# Substitutions in a minibinder against YegP

The target is the UPF0339 protein YegP: MALGHYEIKKAKNGQYHFNLKASNGEIILSSEMYASKASAENGIASVQSNSPQESQYELKHNTKNEPYFVLKAKNHQVIGVSESYSSPTAAKNGIASVMKNGLSTVIKDLTL

The starting minibinder is: QKKKKKNSAASKRAENKMMKLIEEIEKGGFNPERDFERLEDFKEKYGNDLDMDDYNEFAEFSIMVYRAYR

Predicted complex (target, then binder):
Amino acid sequence: MALGHYEIKKAKNGQYHFNLKASNGEIILSSEMYASKASAENGIASVQSNSPQESQYELKHNTKNEPYFVLKAKNHQVIGVSESYSSPTAAKNGIASVMKNGLSTVIKDLTL
Amino acid sequence: QKKKKKNSAASKRAENKMMKLIEEIEKGGFNPERDFERLEDFKEKYGNDLDMDDYNEFAEFSIMVYRAYR
């Protein structure tokens, strides 16, 4: 079973962020912006370590009542946010996907 | 009045500034480079003053903004 990968990008304002992609290329978790690449890399490590633990996810609804989820570190800080889904079942499948793909050690640095 | 020397005043100021920034981005014209910078600048200046619930709200909003302009 193929795993996805992380991508580190540099935004036009010079800040860094990462996305976790599934093997089909869909982005399944996105990070906040970081001032440095090192901070984005630390964020990836935090996702790698927390993503296998179902207890670190929280299912939420946006103002349009669309489900999404967040992944939290042990200190309860949000370290990643999903896209919105069409149903709670789809969001739960997204959680399972992040639990699997977050284990990936493949990081593509698109800032080089 | 000494019980007010907790960080509650700093936390309330940070929350108020966060809410104002969110409102400005939601109402303002599109400018992704400016909006990304304002969000990070807020995080650097006030992020440590936010309690965890407010910090998470800020982070979730920031990520949704970044996705919308992707």

Every structure and binding change here is a computer prediction, with nothing measured at the bench.

## Round 1: lysine in place of Glu37, valine in place of Ile63

Predicted affinity rises, so this binder becomes our template, the design we build on. In its third helix, isoleucine lay against target Ser30, Ser31, Glu32 and Val81; valine keeps only Glu32 and Val81. Position 37, in the second helix, makes no lasting contact either way. Perhaps the smaller side chain fits more comfortably, but we cannot separate the two substitutions.

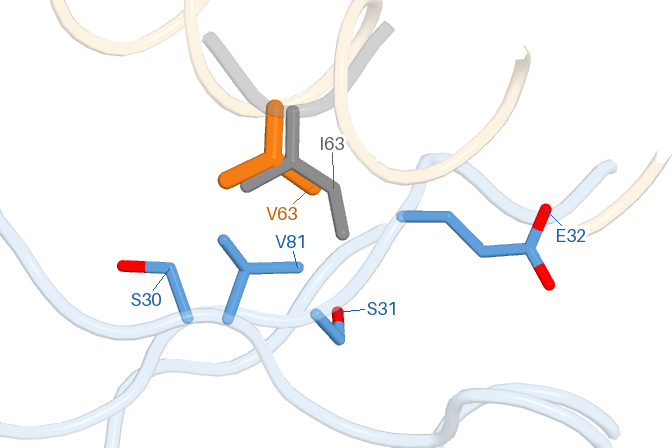
Valine (orange) in place of Ile63 (gray), with target Ser30, Ser31, Glu32 and Val81 in blue. Each close-up shows one of several predicted models, with close polar atoms joined by dashes; the description keeps to bonds found in a majority of the models.

## Round 2: phenylalanine in place of Glu60, asparagine in place of Arg70

Computed binding goes down sharply, and no reliable complex emerges. Binder Glu60, in the third helix, had a salt bridge to the target's Lys60 and a hydrogen bond to its Tyr68. Phenylalanine can supply neither, a plausible cause, though binder Arg70's contact with target Ile27 may also matter. The template stays.

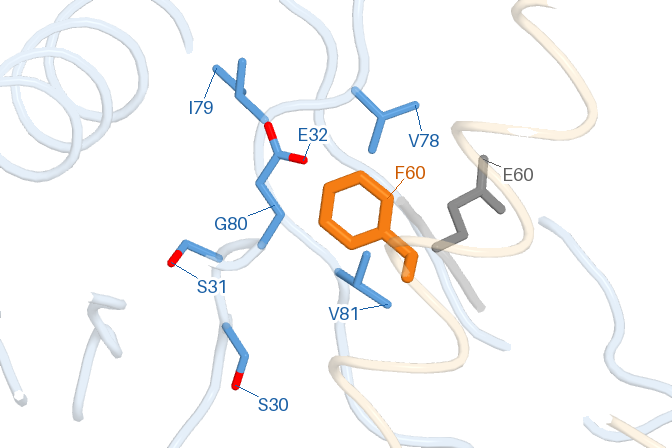
Phenylalanine in place of Glu60, with target Ser30 to Glu32 and Val78 to Val81.

## Round 3: tyrosine in place of Phe36, arginine in place of Glu60

Predicted binding is much weaker, with no trustworthy pose, so we keep the template. Binder Phe36, in the second helix, only grazed target Asn13. I suspect the arginine, which would bring positive charge toward the target's Lys60.

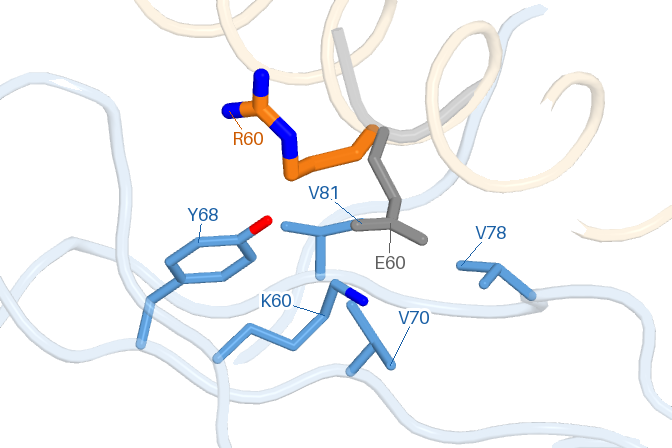
Arginine in place of Glu60, with target Lys60, Tyr68 and Val70.

## Round 4: tyrosine in place of Glu60, serine in place of Met64

Predicted affinity falls steeply, and we discard the pair. The binder cannot be placed with confidence. Its Met64 had no stable target contact, which points toward position 60: tyrosine can hydrogen-bond, but cannot replace the salt bridge.

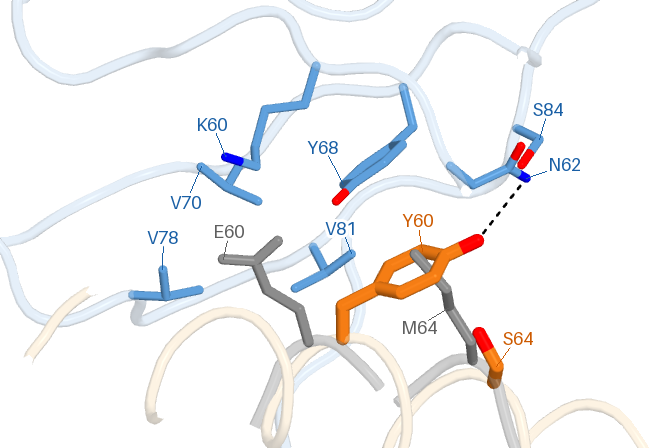
Tyrosine in place of Glu60 and serine in place of Met64, with target Lys60, Tyr68 and Val70.

## Round 5: leucine in place of Phe36, leucine in place of Asn56

Computed binding goes far down, leaving the pose uncertain and the template unchanged. From the third helix, binder Asn56 hydrogen-bonded to the backbone of target His76 and Val78. Leucine is similar in size but has no polar group to satisfy that backbone, which may explain the loss.

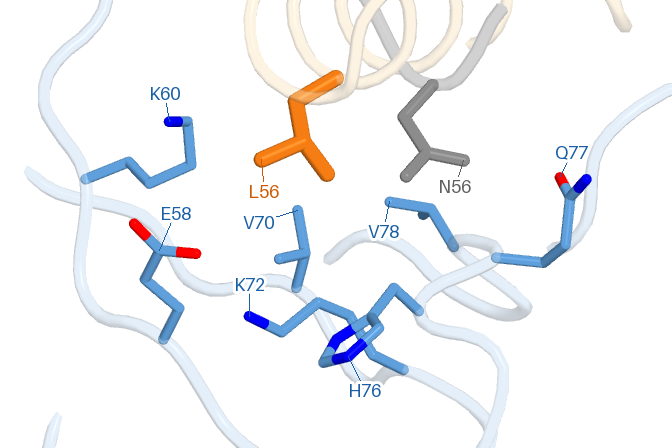
Leucine in place of Asn56, with target His76, Gln77 and Val78.

## Round 6: glutamine in place of Asn56, phenylalanine in place of Val63

Predicted binding is far weaker, without a dependable pose, and neither is kept. Glutamine retains the amide, but its extra carbon could misalign the backbone hydrogen bonds. Phenylalanine might also crowd target Glu32 and Val81.

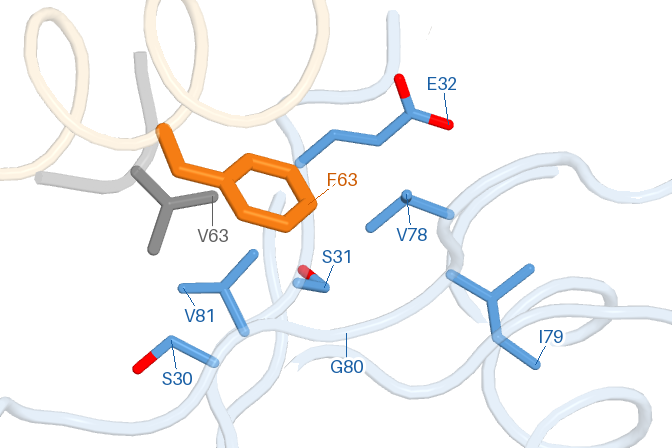
Phenylalanine in place of Val63, with target Ser30, Ser31, Glu32 and Val81.

## Round 7: methionine in place of Glu40, glutamine in place of Arg67

Predicted affinity rises, and both enter the template. Position 40, in the second helix, trades target Gln15 for Met33, a natural hydrophobic partner. Position 67 still touches target Glu83 but gives up hydrogen bonds to Ser30 and the backbone of Val81 and Ser82. Meanwhile, binder Tyr66 and Tyr69 reach target Ala11 and Lys12, respectively. The added packing may outweigh the lost bonds.

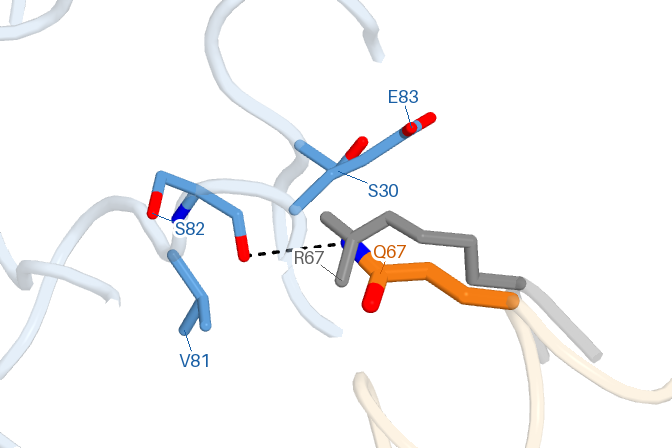
Glutamine in place of Arg67, with target Ser30, Val81, Ser82 and Glu83.

## Round 8: leucine in place of Met52, glycine in place of Gln67

Computed binding goes up, giving us a new template. Leucine, early in the third helix, rests on target His76 and Gln77 just as methionine did, while glycine loses the contact with target Glu83. These contacts do not explain the gain.

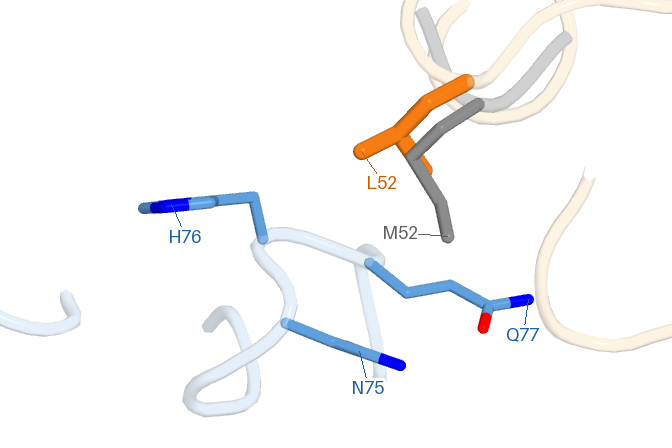
Leucine in place of Met52, with target Asn75, His76 and Gln77.

## Round 9: valine in place of Ala59, glutamine in place of Arg70

Predicted binding is stronger, and we carry both forward. Alanine scarcely reached target Glu32; valine packs against it, as binder Val63 loses that contact. At the binder's tail, glutamine removes a positive charge near target Lys9. Either the better filling or the reduced repulsion could help.

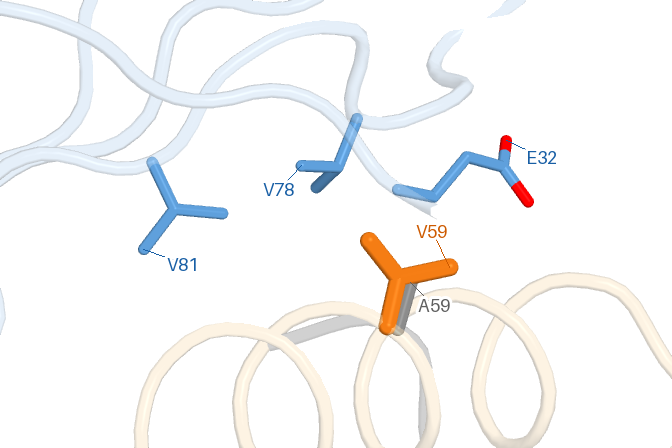
Valine in place of Ala59, with target Glu32, Val78 and Val81.

## Round 10: glutamine in place of Phe36, tryptophan in place of Glu60

Predicted affinity falls a long way, so the template stands. Binder Phe36 now packs on target Met33, and glutamine exchanges that for a hydrogen bond to Asn13. Tryptophan still hydrogen-bonds to target Tyr68 but loses Lys60 and Val70. The polar bonds seemingly cannot make up for the missing packing and salt bridge.

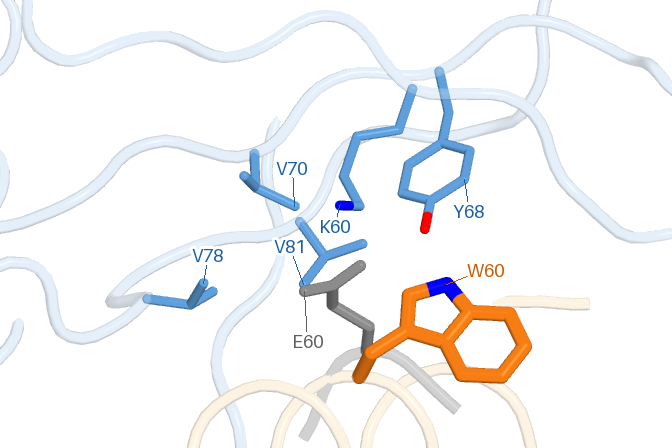
Tryptophan in place of Glu60, with target Lys60, Tyr68 and Val70.

## Round 11: alanine in place of Val59, phenylalanine in place of Tyr66

Computed binding goes down, and we set these aside. Alanine lets go of target Glu32, though binder Val63 regains it. Phenylalanine keeps the ring against target Ala11, His17 and Met33, but lacks the hydroxyl that bonded to His17. Either loss could be responsible.

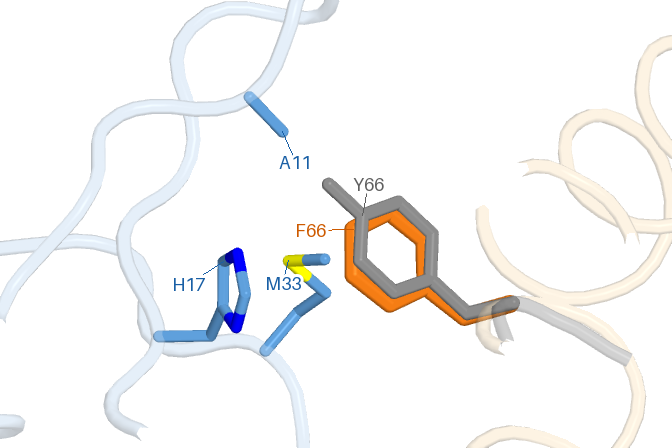
Phenylalanine in place of Tyr66, with target Ala11, His17 and Met33.

## Round 12: lysine in place of Glu60, leucine in place of Tyr69

Predicted binding is weaker, and the template remains. Binder Tyr69 only brushed target Lys12, and leucine makes no lasting contact. The new lysine lies along target Lys60, Tyr68 and Val70, so packing survives, but the salt bridge becomes a meeting of like charges, the likelier cost.

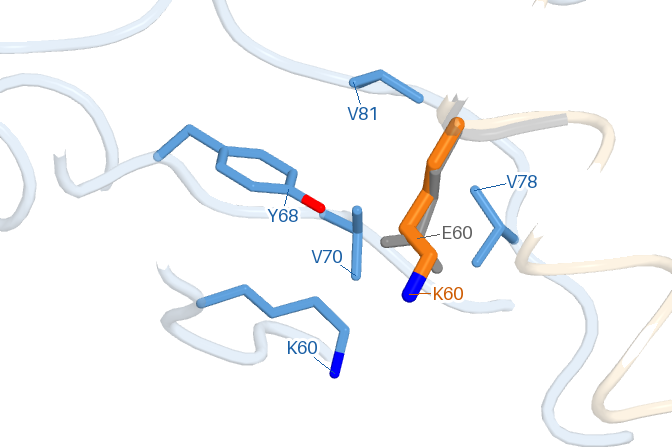
Lysine in place of Glu60, with target Lys60, Tyr68 and Val70.

## Round 13: methionine in place of Phe36, methionine in place of Gln70

Predicted affinity falls markedly, and neither goes forward. Position 36 still touches target Met33, and position 70 now packs against Lys9, so the local contacts offer little explanation. Elsewhere, binder Tyr66 loses its bond to target His17, and Tyr55 its packing on Glu32. Perhaps the rigid phenylalanine ring helps seat the binder.

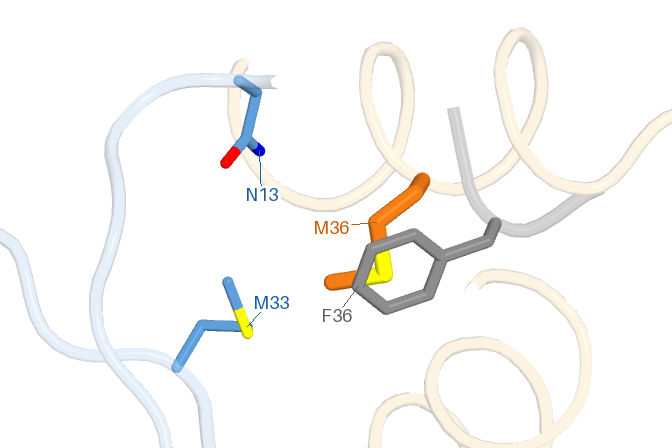
Methionine in place of Phe36, with target Asn13 and Met33.

## Round 14: glutamine in place of Phe36, glycine in place of Asn56

Computed binding goes down heavily, so we stay with the template. Glutamine merely skims target Met33 and its neighbours. Glycine forfeits the backbone hydrogen bonds to target His76 and Val78, and may also loosen its helix. Two separate footholds appear to slip together.

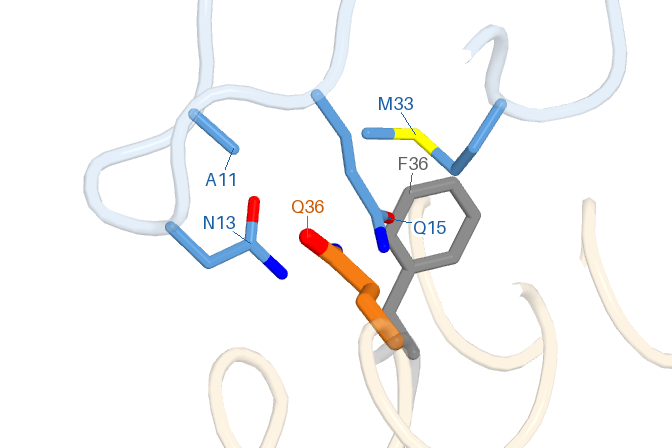
Glutamine in place of Phe36, the old binder overlaid on the new pose, with target Ala11, Asn13, Gln15 and Met33.

## Round 15: alanine in place of Met40, isoleucine in place of Val63

Predicted binding is much weaker, and we drop both. Alanine no longer reaches target Met33, and binder Lys43 loses its hydrogen bond to that residue's backbone. Isoleucine recovers target Ser30, Ser31 and Glu32, so touching more residues is no guarantee. This agrees with round 1, though neither round isolates position 63.

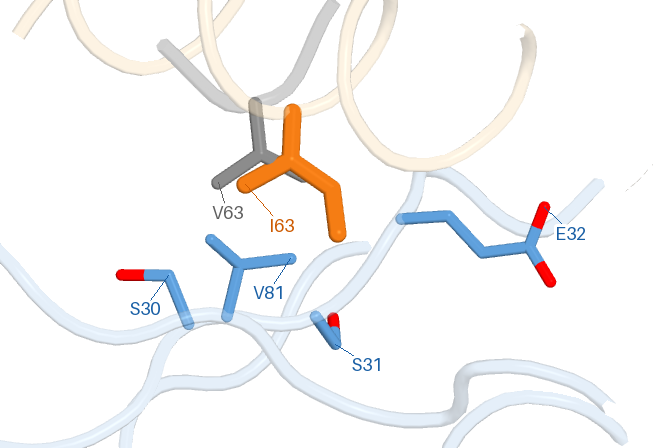
Isoleucine in place of Val63, with target Ser30, Ser31, Glu32 and Val81.

## Round 16: arginine in place of Lys43, serine in place of Asn56

Predicted affinity falls sharply, leaving the template as it is. Arginine, in the second helix, preserves the salt bridge to target Glu32 and the bond to Met33's backbone, and adds one to Gln15. Suspicion therefore rests on serine, apparently too short to bond with the backbone of target His76 and Val78.

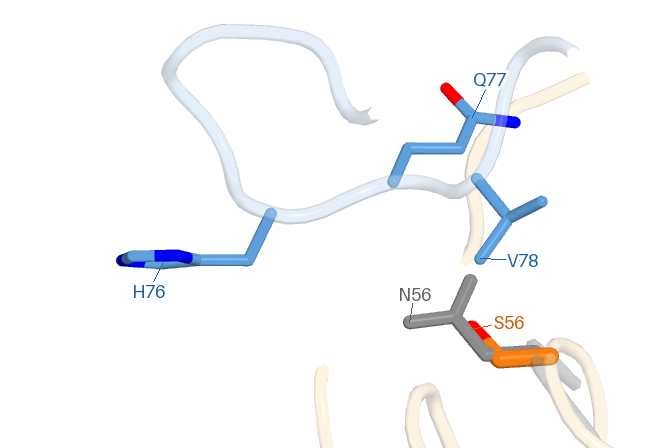
Serine in place of Asn56, with target His76, Gln77 and Val78.

## Round 17: valine in place of Tyr55, methionine in place of Asn56

Computed binding goes far down, with no credible pose, and the pair is discarded. Binder Tyr55 both packed against and hydrogen-bonded to target Glu32. Valine cannot make that bond, nor can methionine reproduce asparagine's, so both may contribute.

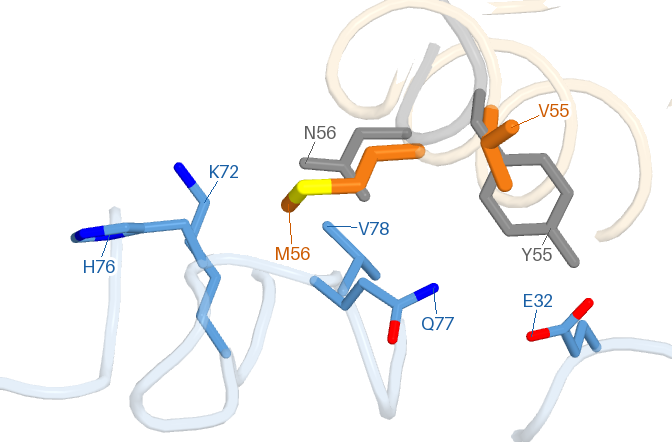
Valine in place of Tyr55 and methionine in place of Asn56, overlaid on the earlier pose, with target Glu32, His76, Gln77 and Val78.

## What YegP asks of a binder

The best design is the template from round 9, with a confidently modelled interface and much stronger predicted binding than the start: QKKKKKNSAASKRAENKMMKLIEEIEKGGFNPERDFKRLMDFKEKYGNDLDLDDYNEFVEFSVMVYGAYQ

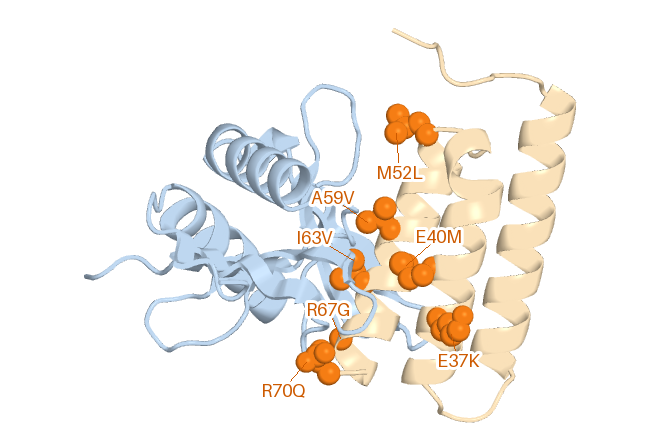
The final complex, with the target pale blue, the binder pale orange and side chains that differ from the start as orange spheres.

Substitutions always came in pairs, so single-position lessons are inferences. The predictions most consistently favor two polar anchors: binder Asn56, whose short amide meets the backbone of target His76 and Val78, and binder Glu60, whose carboxylate meets target Lys60 and Tyr68.

Around target Met33, they favor hydrophobic cover from binder Phe36, Met40 and Tyr66, whose hydroxyl also reaches His17. Target Glu32 takes a positive charge from binder Lys43, a hydrogen bond from Tyr55 and packing from Val59. Compact nonpolar side chains suit binder position 63, against target Val81, and position 52, against His76 and Gln77. Position 67 can do without a side chain.

The predictions argue against aromatic or positive residues at binder position 60, any tested replacement for Asn56 or Phe36, and anything bulkier than valine at 63.